Designing a minibinder against gonadal protein gdl

How do you grip a helical surface where greasy side chains lie among charged ones? Covering nonpolar groups generally pays, while burying a charge without a partner costs, and this site on gonadal protein gdl offers room for both. The structures here are computed, and every binding outcome is inferred from them rather than measured.

Target sequence: MDIANPTPQDLQAKLYFLMEQLQHMAGELPPKYQMRLPYELLSGLANSLLNDTIFEIVKGLMEIQHVTEKHLFQQRLQLLNQQKIECQEALSATVVDDKLNSIKAALFKKHKEELKEMDMKLVLQLDQKVADQQSILEKAGVPGFYVTNNPVEIQVQMRLCDFIIRLSKMDIPA

Starting binder, 66 residues: NIYKIAEDMIKMLYGDIDKEKLKENLEEAYEQYGPYFFYIFYFVIRILANSTSPEEAFEKLKELFE

Here is the predicted structure of the unmutated complex.
Amino acid sequence: MDIANPTPQDLQAKLYFLMEQLQHMAGELPPKYQMRLPYELLSGLANSLLNDTIFEIVKGLMEIQHVTEKHLFQQRLQLLNQQKIECQEALSATVVDDKLNSIKAALFKKHKEELKEMDMKLVLQLDQKVADQQSILEKAGVPGFYVTNNPVEIQVQMRLCDFIIRLSKMDIPA
Amino acid sequence: NIYKIAEDMIKMLYGDIDKEKLKENLEEAYEQYGPYFFYIFYFVIRILANSTSPEEAFEKLKELFE
């Protein structure tokens, strides 16, 4: 009657279910990503997910990523709004038509440089956040996670996080 | 559609779309669609930082999601 200690049969049923779902989800991906998710990786992942703590770690990390991305996205939008206001004020204050084109050209160049600097800053901040998440999951023993800046490898890791979240929403045996 | 949302985000960040309406939709999408949205801005901003034009950005987006 006490279900606090799962039997070997319970763990095996759980592992089978996780493996079946992971293989199905990996099969839905484009071939270039399927090639990076071999059976050994999915099997190791399924074994690690027998530990319910991994589901909670991934949920927490994805919430932190969500909040961080919203904040930084809003900063980028705020810069666009500030640039819009600067243009409106500069153009409305200009009384000489010949100067109008010069002011527009100067603002365009200034704003383009500001956006480039902002985007580089945002990438550096997000690179750090992603590297921290990779390190946490690697230290937790989750297969497929390691610190990398390679966009294809990051995409694979993001899809593994998606699999884990989707699994957490399913009715898992045992 | 995740690709379409990333595409709209790029348009917005180049200033091509109504920012307030799209911003509200993106905030709701971040809440609704889970991990794909948790990384969408990251991939988008990396593309923007390494692109010299919107056309280049959209080509990189296609390459990443296809």
């Amino acid at each position: 009657m006490d279900i606090a200690n799962p039997t070997p049969q319970d763990l095996q049923a759980k592992l089978y279910f996780l493996m079946e779902q992971l293989q199905h989800m990996a099969g839905e991906l484009p071939p270039k990503y399927q090639m990076r998710l071999p059976y050994e990786l999915l099997s190791g992942l399924a074994n690690s997910l027998l530990n319910d703590t991994i589901f909670e770690i991934v949920k927490g990390l994805m919430e932190i990523q969500h909040v961080t991305e919203k904040h930084l996205f809003q900063q980028r939008l705020q810069l666009l709004n500030q640039q819009k206001i600067e243009c409106q004020e500069a153009l409305s204050a200009t009384v000489v038509d010949d100067k109008l084109n010069s002011i527009k050209a100067a603002l365009f160049k200034k704003h383009k440089e500001e956006l480039k600097e902002m985007d580089m800053k945002l990438v550096l901040q997000l690179d750090q956040k992603v590297a921290d998440q990779q390190s946490i999951l690697e230290k937790a023993g989750v297969p497929g996670f390691y610190v990398t800046n390679n966009p294809v490898e990051i995409q694979v890791q993001m899809r593994l996080c998606d699999f884990i979240i989707r699994l957490s929403k399913m009715d898992i045996p045992a | 559609n995740i690709y379409k949302i990333a595409e709209d985000m790029i348009k917005m960040l180049y200033g091509d779309i109504d920012k307030e309406k799209l911003k509200e939709n993106l905030e709701e999408a971040y809440e609704q669609y889970g991990p794909y949205f948790f990384y969408i801005f990251y991939f988008v901003i990396r593309i923007l930082a390494n692109s010299t034009s919107p056309e280049e950005a959209f080509e990189k987006l296609k390459e990443l999601f296809e």

Mutations are always in the binder, and each variant is built on the running best.

1. Leu13Tyr and Phe41Leu. Leu13 touches target Phe73 and Arg76, while Phe41 nestles among target Glu69, Leu72, Phe73, Leu122 and Leu126. This variant is predicted to be a far worse binder than the running best. Tyr13 only grazes the target and Leu41 keeps just target Phe73, suggesting that nonpolar character cannot replace fit.

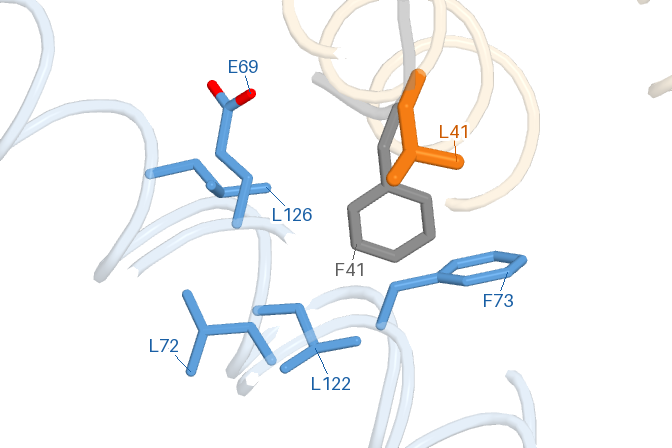
Phe41Leu near target Leu72, Phe73 and Leu126, with the old side chain gray, the new one orange and target residues blue. Only one of the repeated predictions is pictured each time, with dashes for its possible hydrogen bonds; the text goes by what most predictions agree on, which may be fewer bonds.

2. Phe38Asp and Tyr42Lys. Phe38 rests on target Met62 and His66. Tyr42 covers target Leu126, Val130 and Ile154 and hydrogen-bonds to target Asp127. The pair appears highly detrimental to predicted binding. No reliable binding arrangement emerges, plausibly because charges replace rings on largely nonpolar surface.

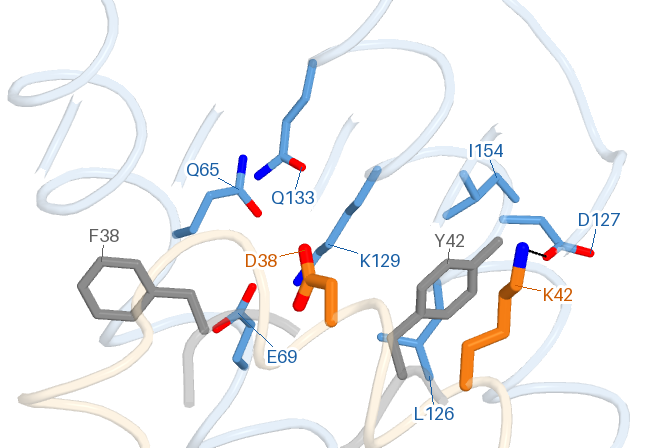
Tyr42Lys and Phe38Asp with target Gln65, Glu69, Leu126 and Asp127.

3. Leu64Glu and Phe65Ile. Leu64 makes a backbone hydrogen bond to target Tyr33, and Phe65 brushes target Gln155. With these in place, modelled binding falls sharply. The binder shifts, Glu64 merely skims target Gln155, and Ile65 has no lasting contact. The modest original contacts do not explain so large a drop.

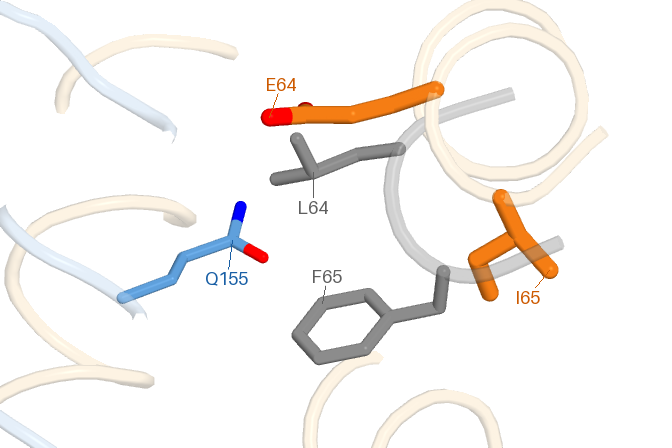
Leu64Glu and Phe65Ile near target Gln155, with the old binder laid onto the new pose.

4. Lys23Glu and Tyr39Phe. Lys23 has no stable partner. Tyr39 touches target Met62, Gln65, Val130 and Met158 and hydrogen-bonds to target Gln133. According to the prediction, the pair makes the binder about as good at holding the target. Glu23 hardly engages, and Phe39 retains much of the packing, so the hydroxyl seems dispensable. The starting design stays.

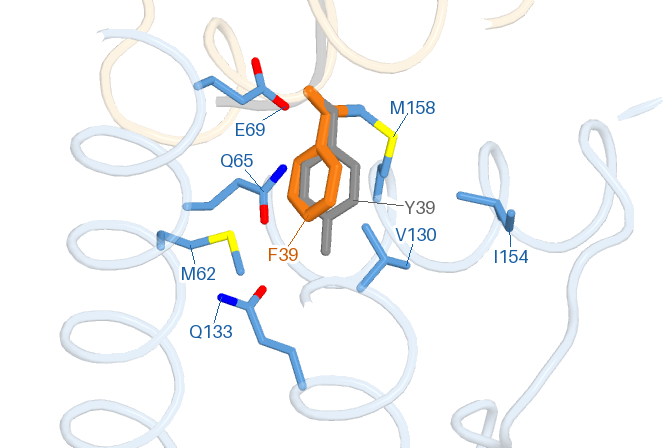
Tyr39Phe among target Met62, Gln65, Gln133 and Met158.

5. Lys19Phe and Phe43Glu. Lys19 grazes target Leu80 and Asn81, while Phe43 lies against target Ile154, Gln155 and Met158. The variant is expected to bind much more weakly than the running best. Phe19 settles onto target Leu80 and Asn81, but Glu43 only brushes target Pro151. Losing the ring's nonpolar cover probably outweighs the new packing.

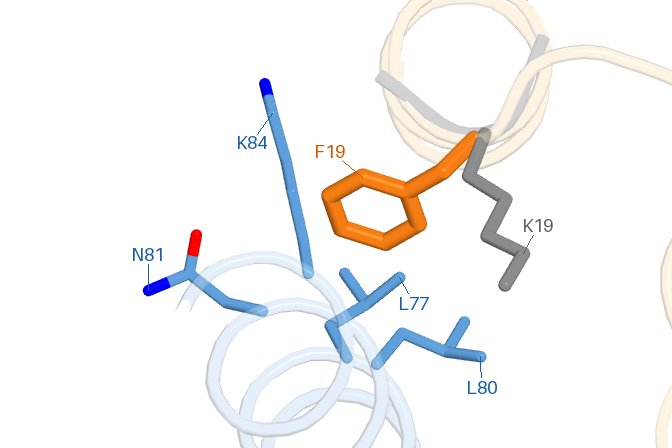
Lys19Phe near target Leu80 and Asn81, with the old binder laid onto the new pose.

6. Glu31Asn and Pro35Tyr. Glu31 has no regular contact, and Pro35 touches target Ile165. These appear inconsequential for predicted binding, so neither is kept. Asn31 stays unengaged. Tyr35 reaches target Met62, Gln65 and Cys161, but binder Phe38 and Tyr39 leave target Met62, which looks like an even trade.

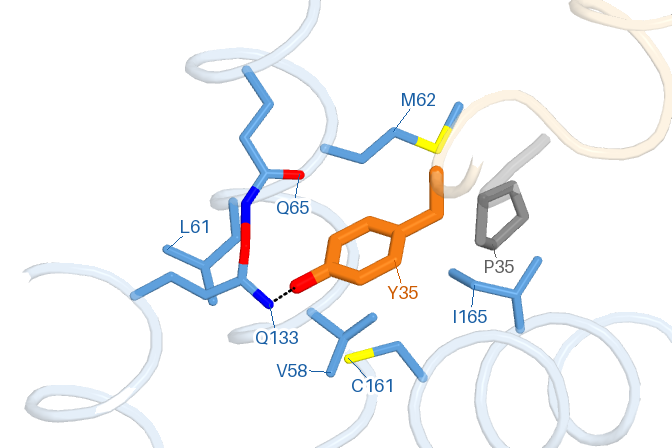
Pro35Tyr beside target Met62, Gln65, Cys161 and Ile165.

7. Met12Arg and Phe38Asp. Met12 sits on target Phe73 and Leu77, and Phe38 on target Met62 and His66. With both in place, computed binding drops steeply. Asp38 hydrogen-bonds to target His66, but Arg12 makes only glancing contacts, and binder Met9 and Leu13 lose target Phe73. Either charge could be disrupting nonpolar packing.

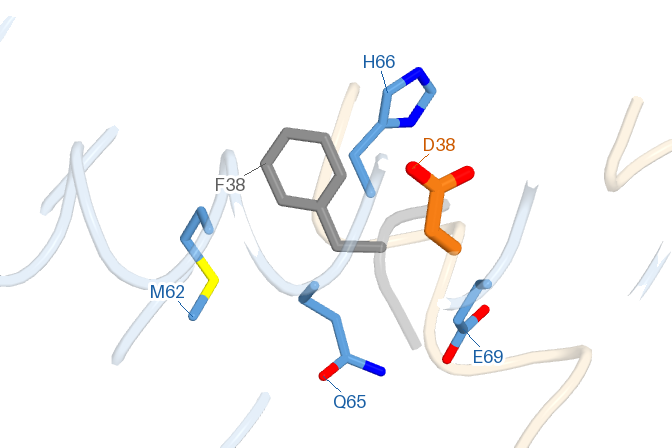
Phe38Asp near target Met62 and His66.

8. Met12Lys and Lys23Gln. Met12 covers target Phe73 and Leu77, while Lys23 has no settled partner. The prediction is that these make the binder worse at holding the target. Lys12 loses steady contact and Gln23 only skims the surface. Giving up methionine's greasy contact is the likelier cause.

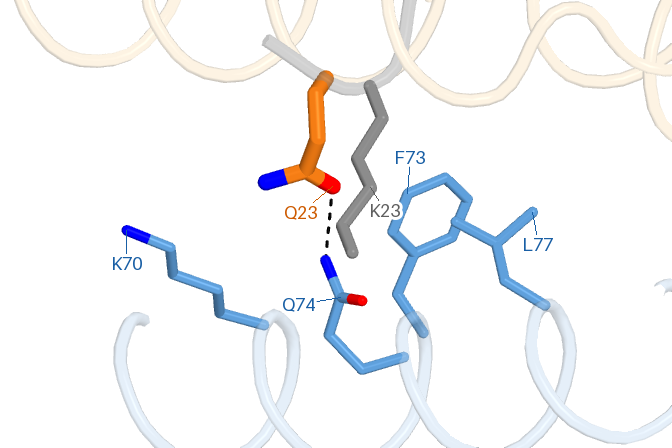
Lys23Gln near target Lys70, Phe73, Gln74 and Leu77.

9. Tyr30Ser and Tyr42Arg. Tyr30 leans on target His66 and Lys70, and Tyr42 spans target Leu126, Asp127, Val130 and Ile154. This is a far worse predicted binder than the running best. Ser30 scarcely reaches target Lys70. Arg42 keeps much of the packing and forms a salt bridge with target Asp127, yet a flexible chain may fill this space less well than a ring.

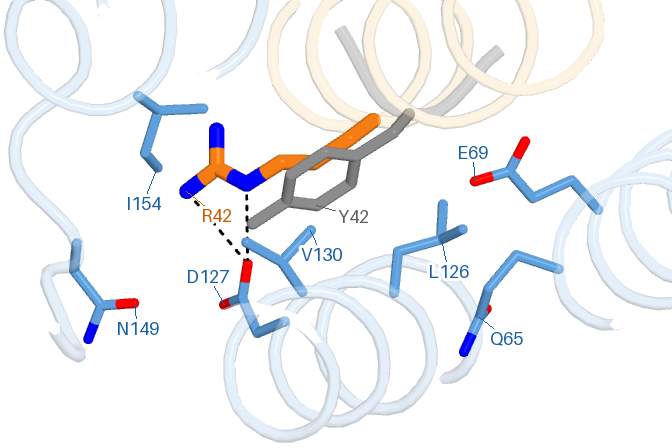
Tyr42Arg with target Leu126, Asp127, Val130 and Ile154.

10. Glu20Lys and Phe41Ser. Glu20 makes no steady contact, whereas Phe41 fills the pocket around target Leu72 and Phe73. The pair appears strongly detrimental to modelled binding. Lys20 also has no partner. Ser41 hydrogen-bonds to target Glu69 but loses target Leu72 and Leu122, probably leaving the pocket underfilled.

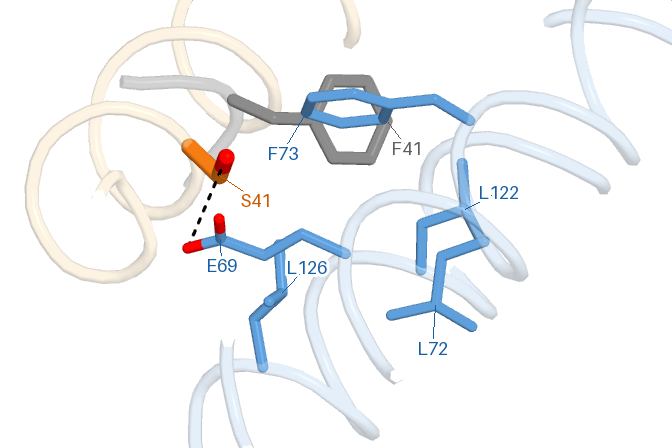
Phe41Ser among target Glu69, Leu72, Phe73, Leu122 and Leu126.

11. Phe38Asn and Phe41His. The original rings touch target Met62 and His66, and the pocket at target Leu72, respectively. With these mutations, predicted binding falls a long way. Asn38 hydrogen-bonds to the target Met62 backbone and His41 to target Glu69, but His41 misses the pocket's leucines. Polar bonds seem a poor exchange for buried hydrocarbon.

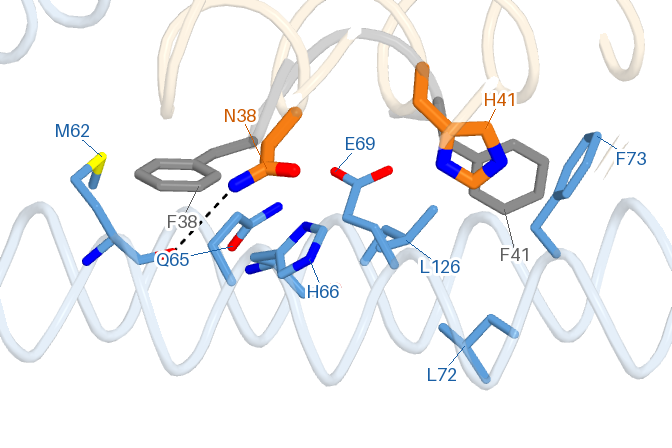
Phe41His and Phe38Asn near target Met62, His66, Glu69 and Phe73.

12. Asp8Glu and Tyr30Gln. Asp8 has no stable contact, and Tyr30 rests on target His66 and Lys70. According to the prediction, the pair makes the binder better at holding the target, and it becomes the running best. Glu8 remains unengaged. Gln30 hydrogen-bonds to target Glu69, which binder Phe37 and Phe38 now also lie against. Glutamine may offer reach that serine lacked, though neither mutation is tested alone.

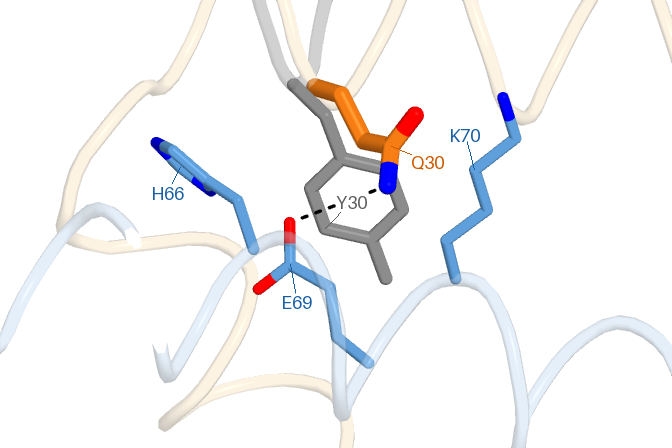
Tyr30Gln beside target His66, Glu69 and Lys70.

13. Arg46Tyr and Glu66Trp. Arg46 touches target Val123, and binder Glu66 brushes target Lys32. The variant is predicted to bind less well than the running best. Tyr46 moves to target Pro151, Trp66 makes little contact, and binder Gln30 loses its bond to target Glu69. Removing a positive charge near target Asp127 may contribute.

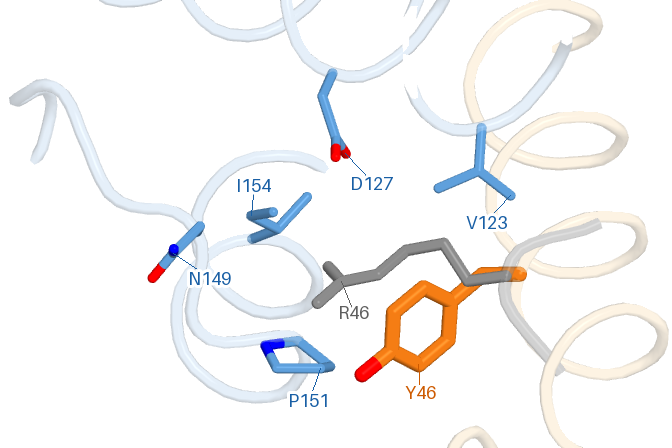
Arg46Tyr near target Val123, Asp127 and Pro151.

14. Tyr36Glu and Phe43Ala. Tyr36 lies on target Met158 and hydrogen-bonds to target Asp162, while Phe43 covers target Pro151, Ile154 and Gln155. These appear very damaging to computed binding. Glu36 forms a salt bridge with target Arg159, but Ala43 makes no lasting contact. An exposed ion pair probably cannot repay the lost aromatic packing.

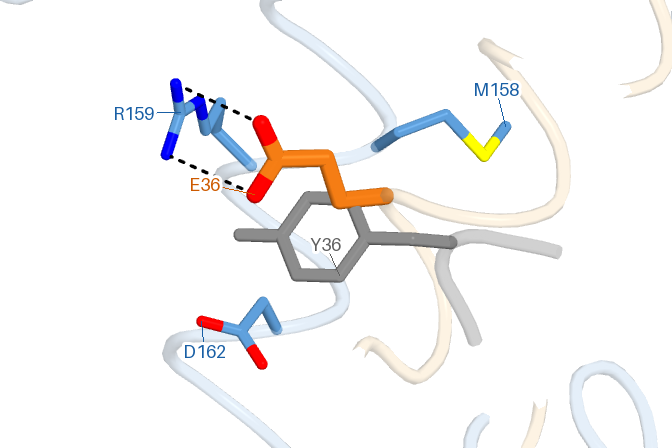
Tyr36Glu with target Met158, Arg159 and Asp162.

15. Met12Leu and Ala49Tyr. Met12 touches target Phe73, and Ala49 target Asp119 and Met120. With both in place, expected binding stays about level, and neither is kept. Leu12 contacts target Phe73 and Leu77, apparently preserving methionine's nonpolar role. Tyr49 adds target Lys116 and Val123 without evident benefit.

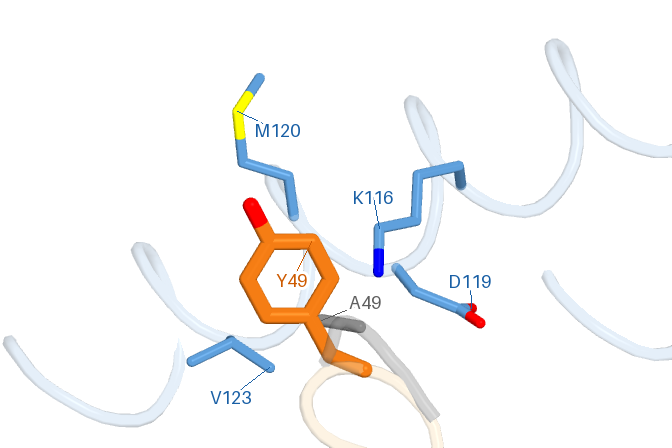
Ala49Tyr against target Lys116, Asp119, Met120 and Val123.

16. Lys23Leu and Thr52Asp. Lys23 lacks a steady partner, and Thr52 makes a backbone hydrogen bond to target Lys112. In the prediction, these make the binder far better at holding the target, and both are carried forward. Leu23 settles against target Lys70 and Gln74, while Asp52 forms a salt bridge with target Lys116. Both plausibly help: leucine finds packing that glutamate and glutamine did not, and aspartate complements a basic patch.

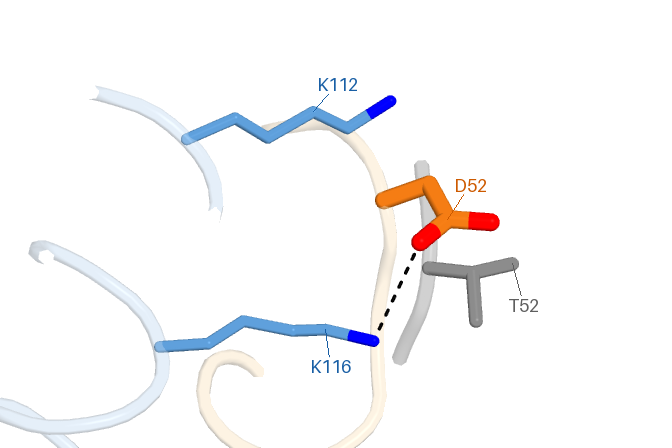
Thr52Asp near target Lys112 and Lys116.

17. Leu26Phe and Glu27Leu. Leu26 touches target Lys70 and Phe73, and Glu27 forms a salt bridge with that lysine. This variant is a worse predicted binder than the running best. Leu27 keeps the contact but cannot pair charges. Phe26 adds target Glu69, yet its bulk may crowd the neighbouring helix, since binder Met12 loses target Phe73 and binder Leu13 loses target Arg76.

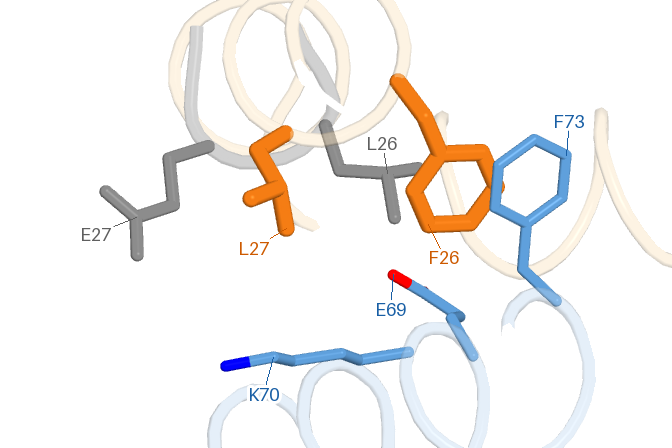
Leu26Phe and Glu27Leu beside target Glu69, Lys70 and Phe73.

18. Met12Gln and Leu22Ala. Both original residues touch target Phe73, and Leu22 also reaches target Leu77. The pair appears detrimental to predicted binding. Ala22 keeps its partners with a smaller side chain, while Gln12 makes only faint contact. Thinner nonpolar cover around target Phe73 is a likely reason.

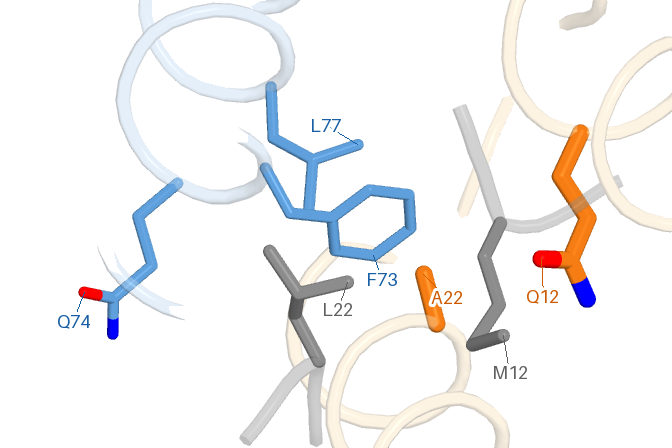
Leu22Ala and Met12Gln near target Phe73 and Leu77.

The best design overall is variant 16, carrying Asp8Glu, Lys23Leu, Tyr30Gln and Thr52Asp. It is predicted to bind far better than the start, with a confidently modelled interface.

Final sequence: NIYKIAEEMIKMLYGDIDKEKLLENLEEAQEQYGPYFFYIFYFVIRILANSDSPEEAFEKLKELFE

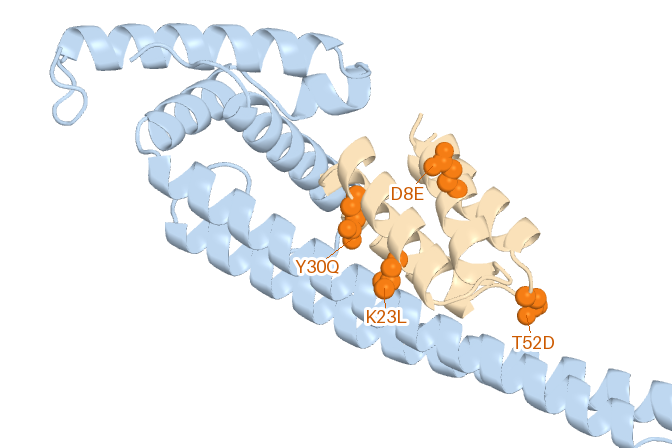
The final complex, target pale blue and binder pale orange, with side chains that differ from the start as orange spheres.

So what does this target want? Mutations came in pairs, so individual assignments are inferences, but the predictions favor an aromatic core on the binder's third helix. That means Phe41 in the pocket at target Leu72, Phe73 and Leu126, Phe38 beside target Glu69, Tyr42 bonded to target Asp127, and Tyr36 and Phe43 along the target stretch from Pro151 to Asp162. Binder position 39 seems to accept tyrosine or phenylalanine.

Around target Phe73, they favor aliphatic binder residues: methionine or leucine at 12, and leucine at 13, 22, 23 and 26. Polar groups do best with a partner on the rim, as with binder Gln30 at target Glu69, binder Glu27 at target Lys70, and binder Asp52 at target Lys116.

They disfavor small or polar replacements for the core rings, even ones that gain a hydrogen bond or salt bridge, and polar side chains at binder position 12. Extra bulk at binder positions 35 and 49 brings no predicted gain.